# Nanobody variants against an Enterobacterales fimbrial operon regulator

The nanobody covered a mostly helical surface of its target, a fimbrial operon regulator from Enterobacterales. This surface combined several aliphatic side chains, a pair of neighbouring lysines and two aspartates, one in a helix and one in the loop that followed. All structures and outcomes described here were computed, and none came from a binding measurement.

Target sequence: MIYPIFIKLIENRLWKEKNTKLIKTYDTKAIHQYLGKEIRSKRKAIGLTGEDLAKKLNVSQQQVSRYETAESKISFEKLLLISDVLDLNIQYLLKVIISDKFKIISDD

Starting nanobody: AVQLQASGGGFVQPGGSLRLSCAASGFQSIFARIGWFRQAPGKEREFVSAIRWSDGSTYYADSVKGRFTISRDNSKNTVYLQMNSLRAEDTATYYCARLVGISEGQFTRPDMVSVWGQGTQVTVSS

Numbering runs sequentially along each chain and follows no antibody scheme. In the starting design, Arg98 in CDR3 formed salt bridges with target Asp84 and Asp87. In CDR1, the backbones of Gln28 and Ser29 hydrogen-bonded to target Asp87, Ile30 lay against target Ile90, and Phe31 covered target Leu80 and Asp84. Other CDR3 residues met target Asp84, Val85 and Lys56.

Each variant carried one swap in the nanobody and was compared with the template, meaning the best design up to that point.

## Phenylalanine 27 to tyrosine

Changing phenylalanine 27 to tyrosine was predicted to be very harmful. Phe27, in CDR1, had only grazed target Asp87, yet with one added hydroxyl the nanobody could no longer be placed reliably on the target. So faint a contact did not explain the loss.

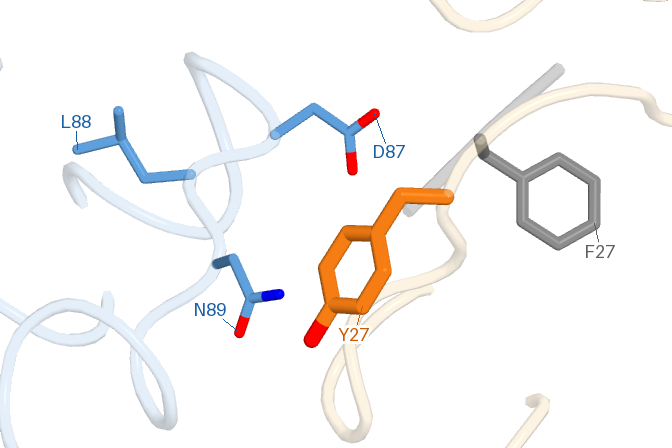
Phenylalanine 27 to tyrosine, with the old side chain in gray, the new one in orange, and target Asp87, Leu88 and Asn89 in blue. Dashes in these pictures mark polar contacts in a single prediction; the text goes by what most predictions agree on, which may be fewer bonds.

## Aspartate 111 to phenylalanine

The swap of aspartate 111 to phenylalanine was predicted to be helpful, and this variant became the template. Asp111, in CDR3, had held target Lys56 through a backbone hydrogen bond. Phe111 kept that bond and also rested against target Lys55 and Lys56. Lysine has a long hydrocarbon stem beneath its charge, which probably gave the ring a suitable surface.

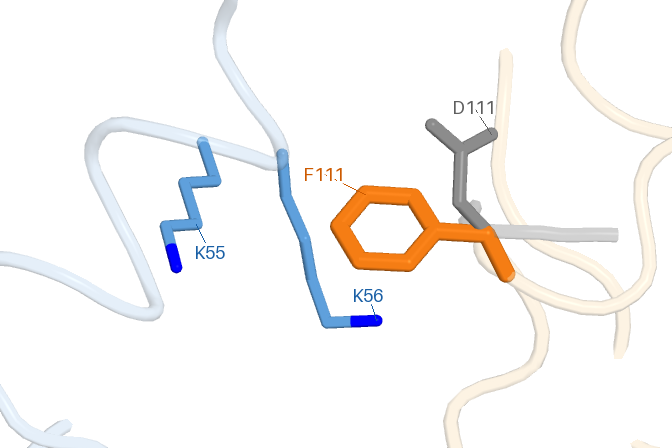
Aspartate 111 to phenylalanine, beside target Lys55 and Lys56.

## Alanine 32 to histidine

Alanine 32 to histidine came out as strongly harmful in the prediction. The CDR1 alanine had been just within reach of target Asp84, and the histidine variant had no dependable binding position. There may have been too little room for a ring.

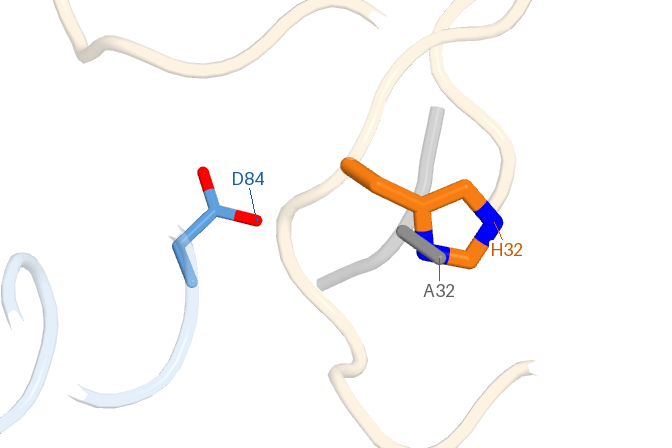
Alanine 32 to histidine, near target Asp84.

## Valine 100 to methionine

Considerable harm was predicted from changing valine 100 to methionine. Val100, in CDR3, had sat against target Asp84 and Val85, whereas the variant gave no trustworthy complex. Methionine is also nonpolar, so the short, branched shape of valine probably mattered.

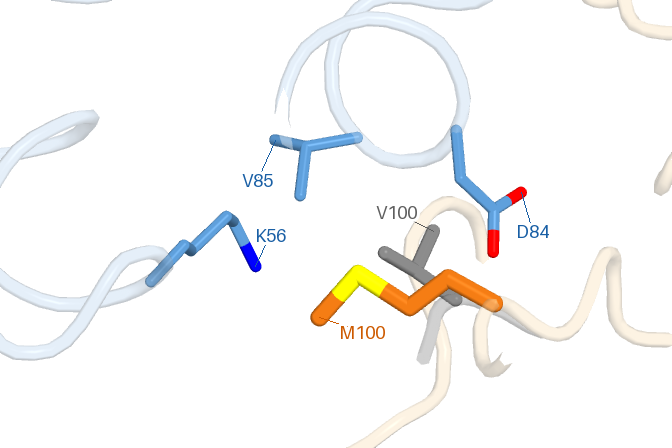
Valine 100 to methionine, with target Lys56, Asp84 and Val85.

## Valine 100 to arginine

Swapping valine 100 to arginine was also predicted to be very harmful. No reliable arrangement replaced the fit of valine against target Asp84 and Val85, even though arginine can pair with aspartate. Both replacements were longer than valine, suggesting a tight space.

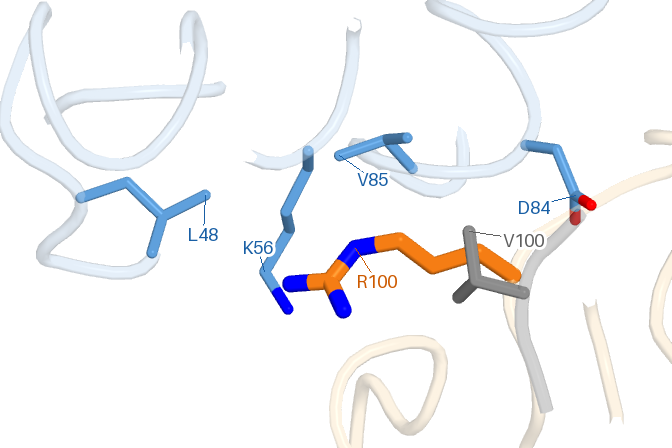
Valine 100 to arginine, overlaid on the template's pose, with target Leu48, Lys56, Asp84 and Val85.

## Arginine 98 to threonine

For arginine 98 to threonine, the predicted effect was severely harmful. Arg98 had formed salt bridges with target Asp84 and Asp87 and a hydrogen bond to the Asp84 backbone. Threonine has neither the charge nor the reach for that role, which likely explained why the variant lacked a convincing placement.

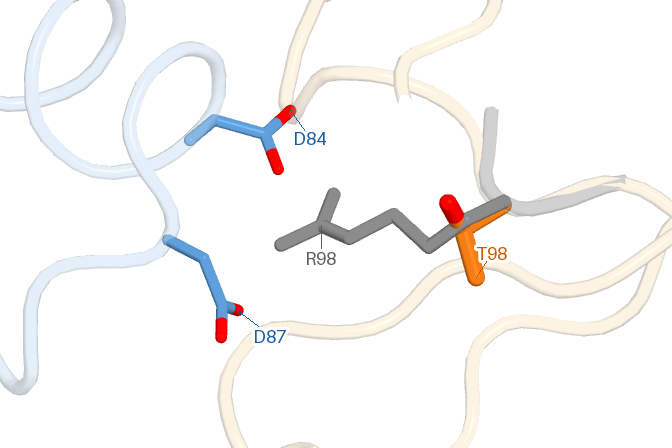
Arginine 98 to threonine, overlaid on the template's pose, with target Asp84 and Asp87.

## Glutamine 28 to tyrosine

Changing glutamine 28 to tyrosine was predicted to be harmful. In this template, Gln28 made a backbone hydrogen bond to target Asp87 and leaned on target Asn89. Tyr28 only brushed Asp87, and the neighbouring binder Ser29 lost its packing against that aspartate. The ring may have shifted this stretch of CDR1 along the target loop.

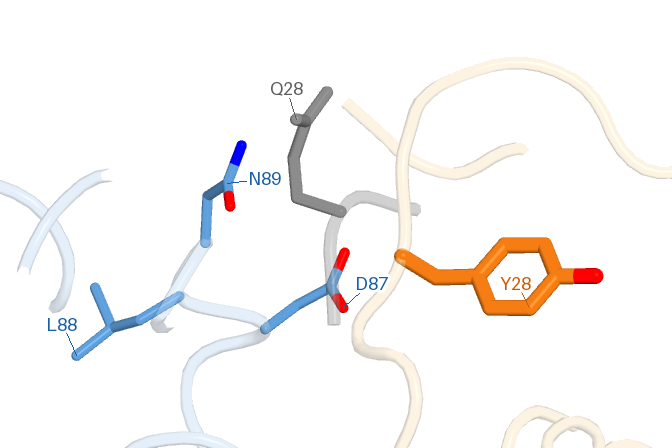
Glutamine 28 to tyrosine, beside target Asp87, Leu88 and Asn89.

## Phenylalanine 31 to lysine

The prediction rated phenylalanine 31 to lysine as highly harmful. Phe31 had covered target Leu80 and Asp84, and with lysine the binding position became uncertain. A flexible, charged side chain was apparently a poor substitute for a broad nonpolar face, even beside an aspartate.

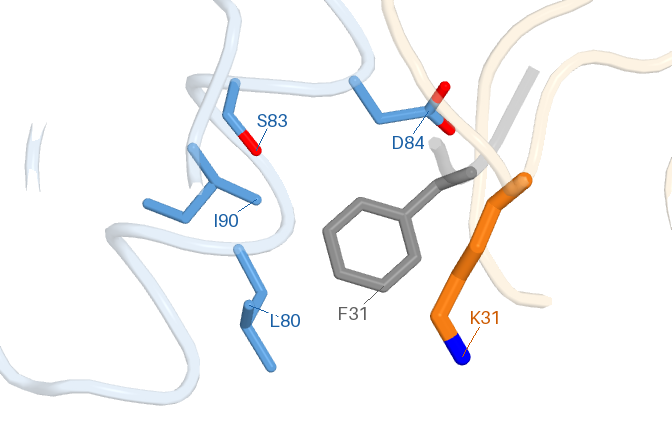
Phenylalanine 31 to lysine, with target Leu80, Ser83, Asp84 and Ile90.

## Phenylalanine 111 to arginine

Phenylalanine 111 to arginine was predicted to be harmful, so the template kept Phe111. That residue had lain across target Lys55 and Lys56 and bonded to the latter through its backbone, while the arginine variant could not be positioned with confidence. Unlike aspartate or phenylalanine, arginine brought a positive charge that the lysines may have repelled.

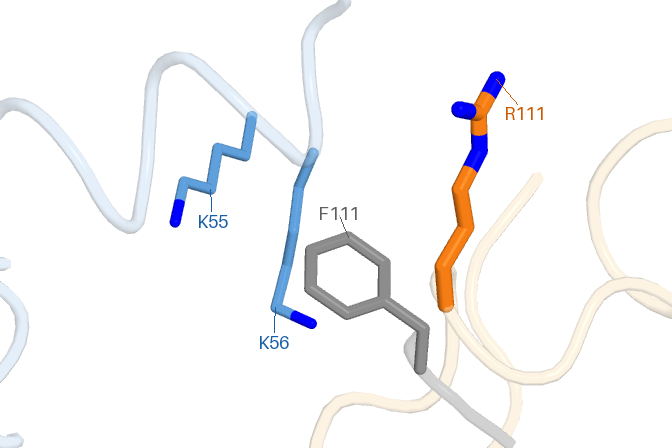
Phenylalanine 111 to arginine, beside target Lys55 and Lys56.

## Arginine 33 to lysine

A helpful effect was predicted for arginine 33 to lysine, and Lys33 joined Phe111 in the template. Neither residue at this CDR1 position touched the target consistently. Elsewhere, binder Gln106 gained a contact with target Leu81. The benefit may have been indirect, since the contacts at position 33 did not account for it.

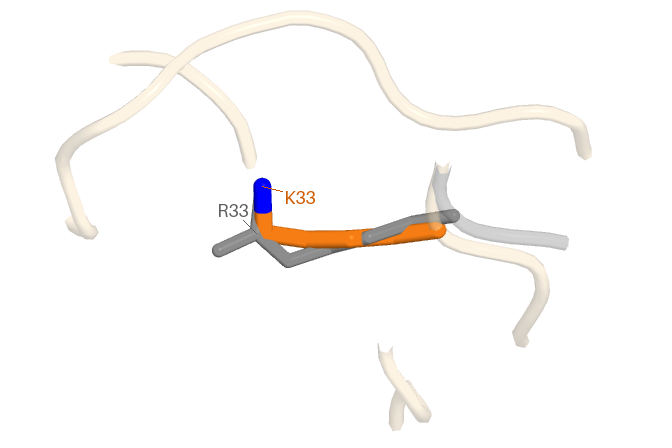
Arginine 33 to lysine, with no target residue close enough to be drawn.

## Methionine 112 to aspartate

Converting methionine 112 to aspartate was predicted to be very harmful. Met112, in CDR3, had rested on target Lys56. Aspartate might in principle have formed a salt bridge there, but no credible complex emerged. As at position 111, nonpolar contact seemed to suit this lysine better than an opposite charge.

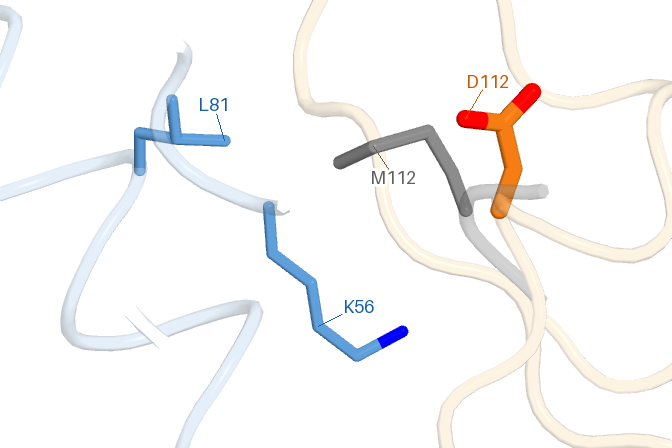
Methionine 112 to aspartate, with target Lys56 and Leu81.

## Phenylalanine 31 to tyrosine

The swap of phenylalanine 31 to tyrosine was harmful by prediction. Tyr31 still covered target Leu80 and Asp84, and binder Gln28 gained contact with target Asn89. However, packing was lost between binder Ser29 and target Asp87, and between binder Gln106 and target Leu81. Making room for the hydroxyl may have disturbed the wider fit.

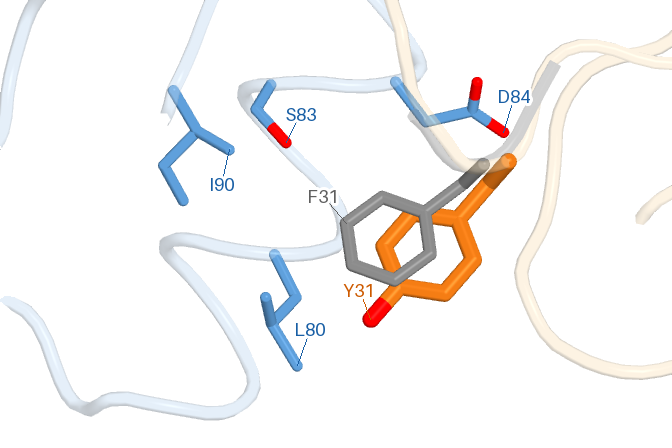
Phenylalanine 31 to tyrosine, with target Leu80, Ser83, Asp84 and Ile90.

## Alanine 32 to arginine

Alanine 32 to arginine was predicted to do great harm. Alanine had lightly touched target Asp84, while arginine found no lasting partner. Binder Ser29 lost a hydrogen bond to Asp84, and binder Ile102 and Gln106 came away from target Leu80 and Leu81, respectively.

New packing of binder Arg98 on target Asp87 and a backbone hydrogen bond from binder Val113 to target Lys56 did not compensate. Together with the histidine variant, this suggested that position 32 needed to stay small.

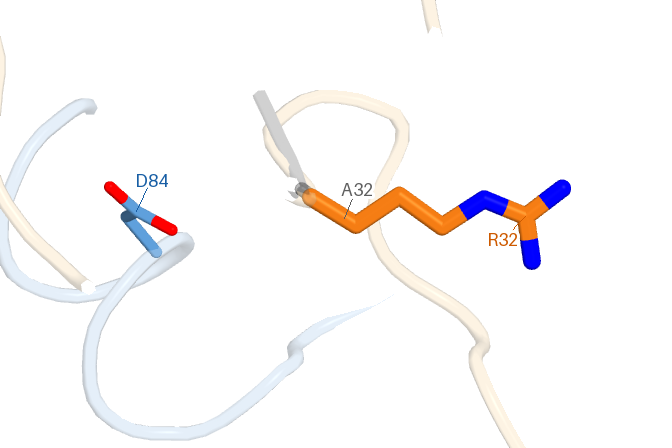
Alanine 32 to arginine, near target Asp84.

## Isoleucine 102 to leucine

Changing isoleucine 102 to leucine was predicted to be helpful, and the swap was carried forward with Lys33 and Phe111. Ile102, in CDR3, had reached only target Leu80. Leu102 met both Leu80 and Leu81, although binder Gln106 lost its own contact with Leu81. Leucine branches one carbon farther from the backbone, which probably let it span the two target side chains.

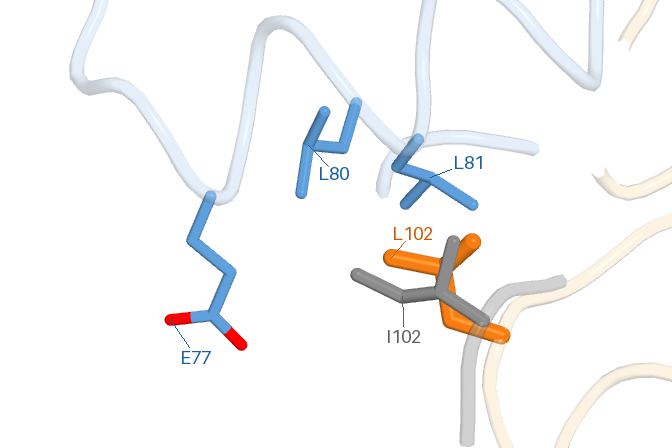
Isoleucine 102 to leucine, with target Glu77, Leu80 and Leu81.

## Leucine 102 to valine

A strongly harmful effect was predicted for leucine 102 to valine. Where leucine had spanned target Leu80 and Leu81, valine kept no regular contact, and binder Ser29 lost its hydrogen bond and packing with target Asp84.

The variant did gain a salt bridge from binder Lys33 to Asp84, plus contacts from binder Phe31 to target Ser83 and binder Arg98 to target Asp87. Even so, the three side chains tried here ranked by how well they covered the leucine pair, suggesting that reach mattered more.

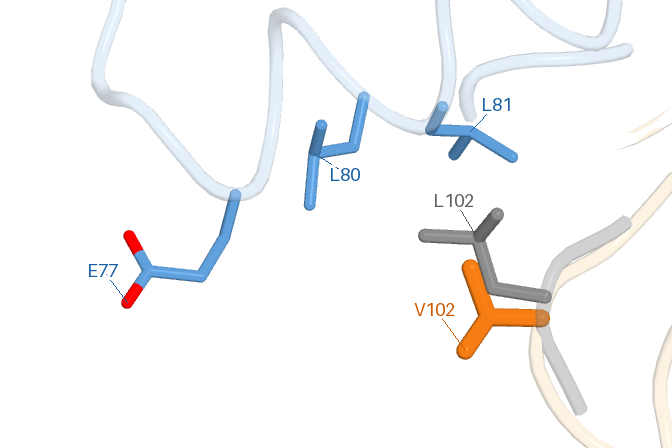
Leucine 102 to valine, with target Glu77, Leu80 and Leu81.

## Methionine 112 to glutamine

Swapping methionine 112 to glutamine was predicted to be highly harmful. In this template, Met112 both lay against target Lys56 and hydrogen-bonded to it through the backbone. The variant had no well-defined place on the target. Glutamine is close to methionine in length, so this result and the aspartate one pointed to a need for nonpolar character.

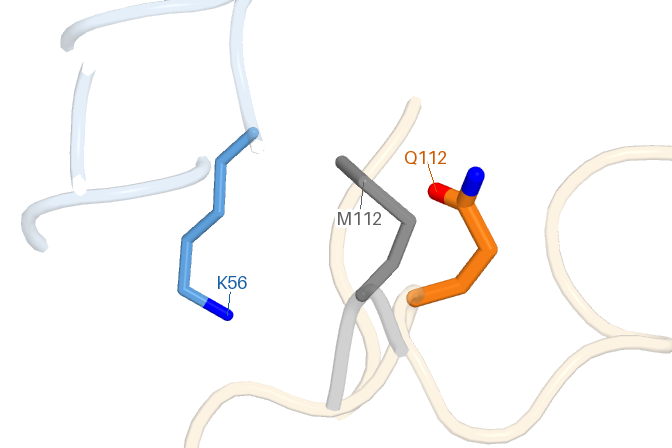
Methionine 112 to glutamine, beside target Lys56.

## Leucine 99 to arginine

Leucine 99 to arginine had a very harmful predicted effect. Leu99, in CDR3, had scarcely met target Asp84, so direct contact did not explain why the variant's placement became unreliable. The leucine may have supported the loop between binder Arg98 and Val100.

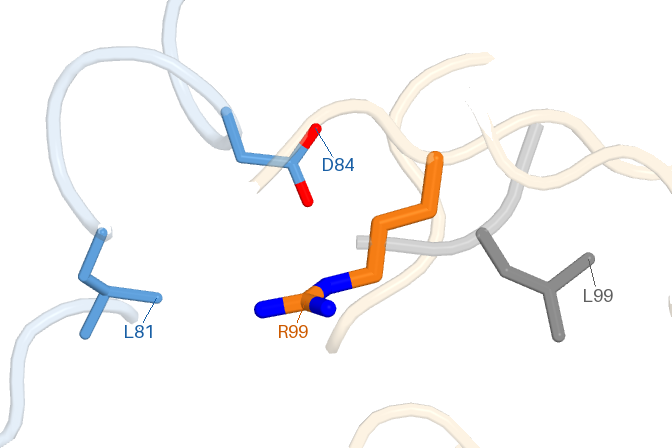
Leucine 99 to arginine, overlaid on the template's pose, with target Leu81 and Asp84.

## Glutamine 28 to tyrosine, with Lys33 and Leu102 present

On the updated template, glutamine 28 to tyrosine was again predicted to be harmful. This time Tyr28 kept the backbone hydrogen bond to target Asp87 and added contact with target Asn89. Binder Lys33 gained a salt bridge to target Asp84, and binder Arg98 settled against Asp87.

Binder Ser29, however, lost its hydrogen bond and packing with Asp84. Both Tyr28 variants cost Ser29 some contact, which may have been their shared weakness.

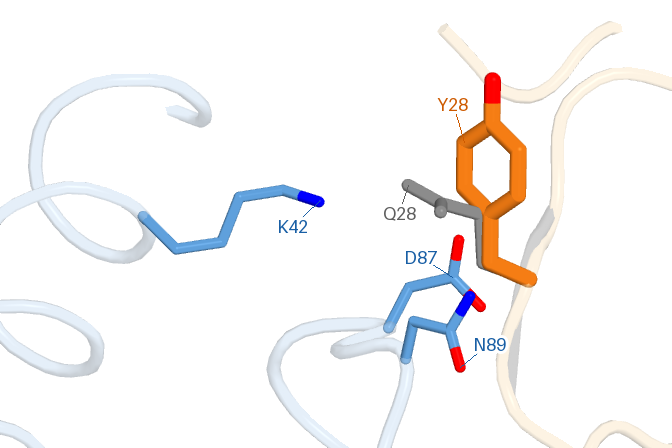
Glutamine 28 to tyrosine, with target Lys42, Asp87 and Asn89.

## The resulting design

The best design combined arginine 33 to lysine, isoleucine 102 to leucine and aspartate 111 to phenylalanine. It ranked far above the start in the predictions, although confidence in its modelled interface was only moderate.

Final nanobody: AVQLQASGGGFVQPGGSLRLSCAASGFQSIFAKIGWFRQAPGKEREFVSAIRWSDGSTYYADSVKGRFTISRDNSKNTVYLQMNSLRAEDTATYYCARLVGLSEGQFTRPFMVSVWGQGTQVTVSS

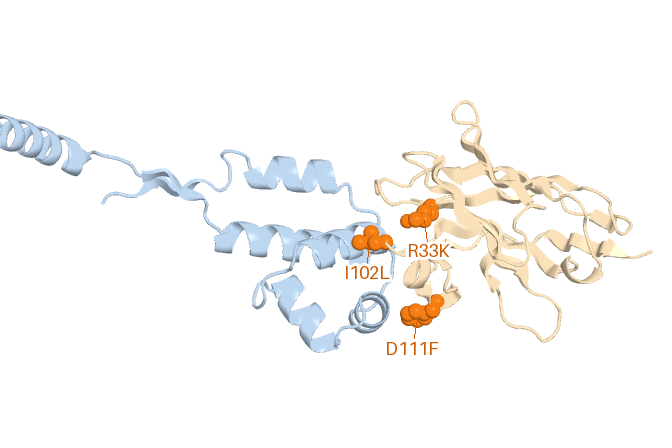
The whole final complex, with the target in pale blue, the nanobody in pale orange and the side chains that differ from the start as orange spheres.

## What this target wanted from a binder

The predictions favored a charged anchor surrounded by closely fitted nonpolar side chains. Binder Arg98 supplied the anchor at target Asp84 and Asp87, supported by hydrogen bonds from binder Gln28, Ser29 and Gly101. Around it, the preferred residues were phenylalanine at 31 over target Leu80 and Asp84, a compact valine at 100 against target Asp84 and Val85, and leucine at 102 across target Leu80 and Leu81. Binder Ile30 covered target Ile90 but was never varied.

At target Lys55 and Lys56, the predictions favored an aromatic ring at binder position 111 and methionine at 112, both with backbone hydrogen bonds to Lys56. They also preferred Phe27, a small Ala32, Lys33 and Leu99 in the binder, despite little or no direct contact.

The changes to avoid, by these predictions, were removing the Arg98 anchor, adding bulk at 28, 32 or 100, shortening 102, adding a ring hydroxyl at 27 or 31, and making 112 polar. Every swap that put a charge on an uncharged position was predicted to be harmful, even where the target offered an opposite charge nearby.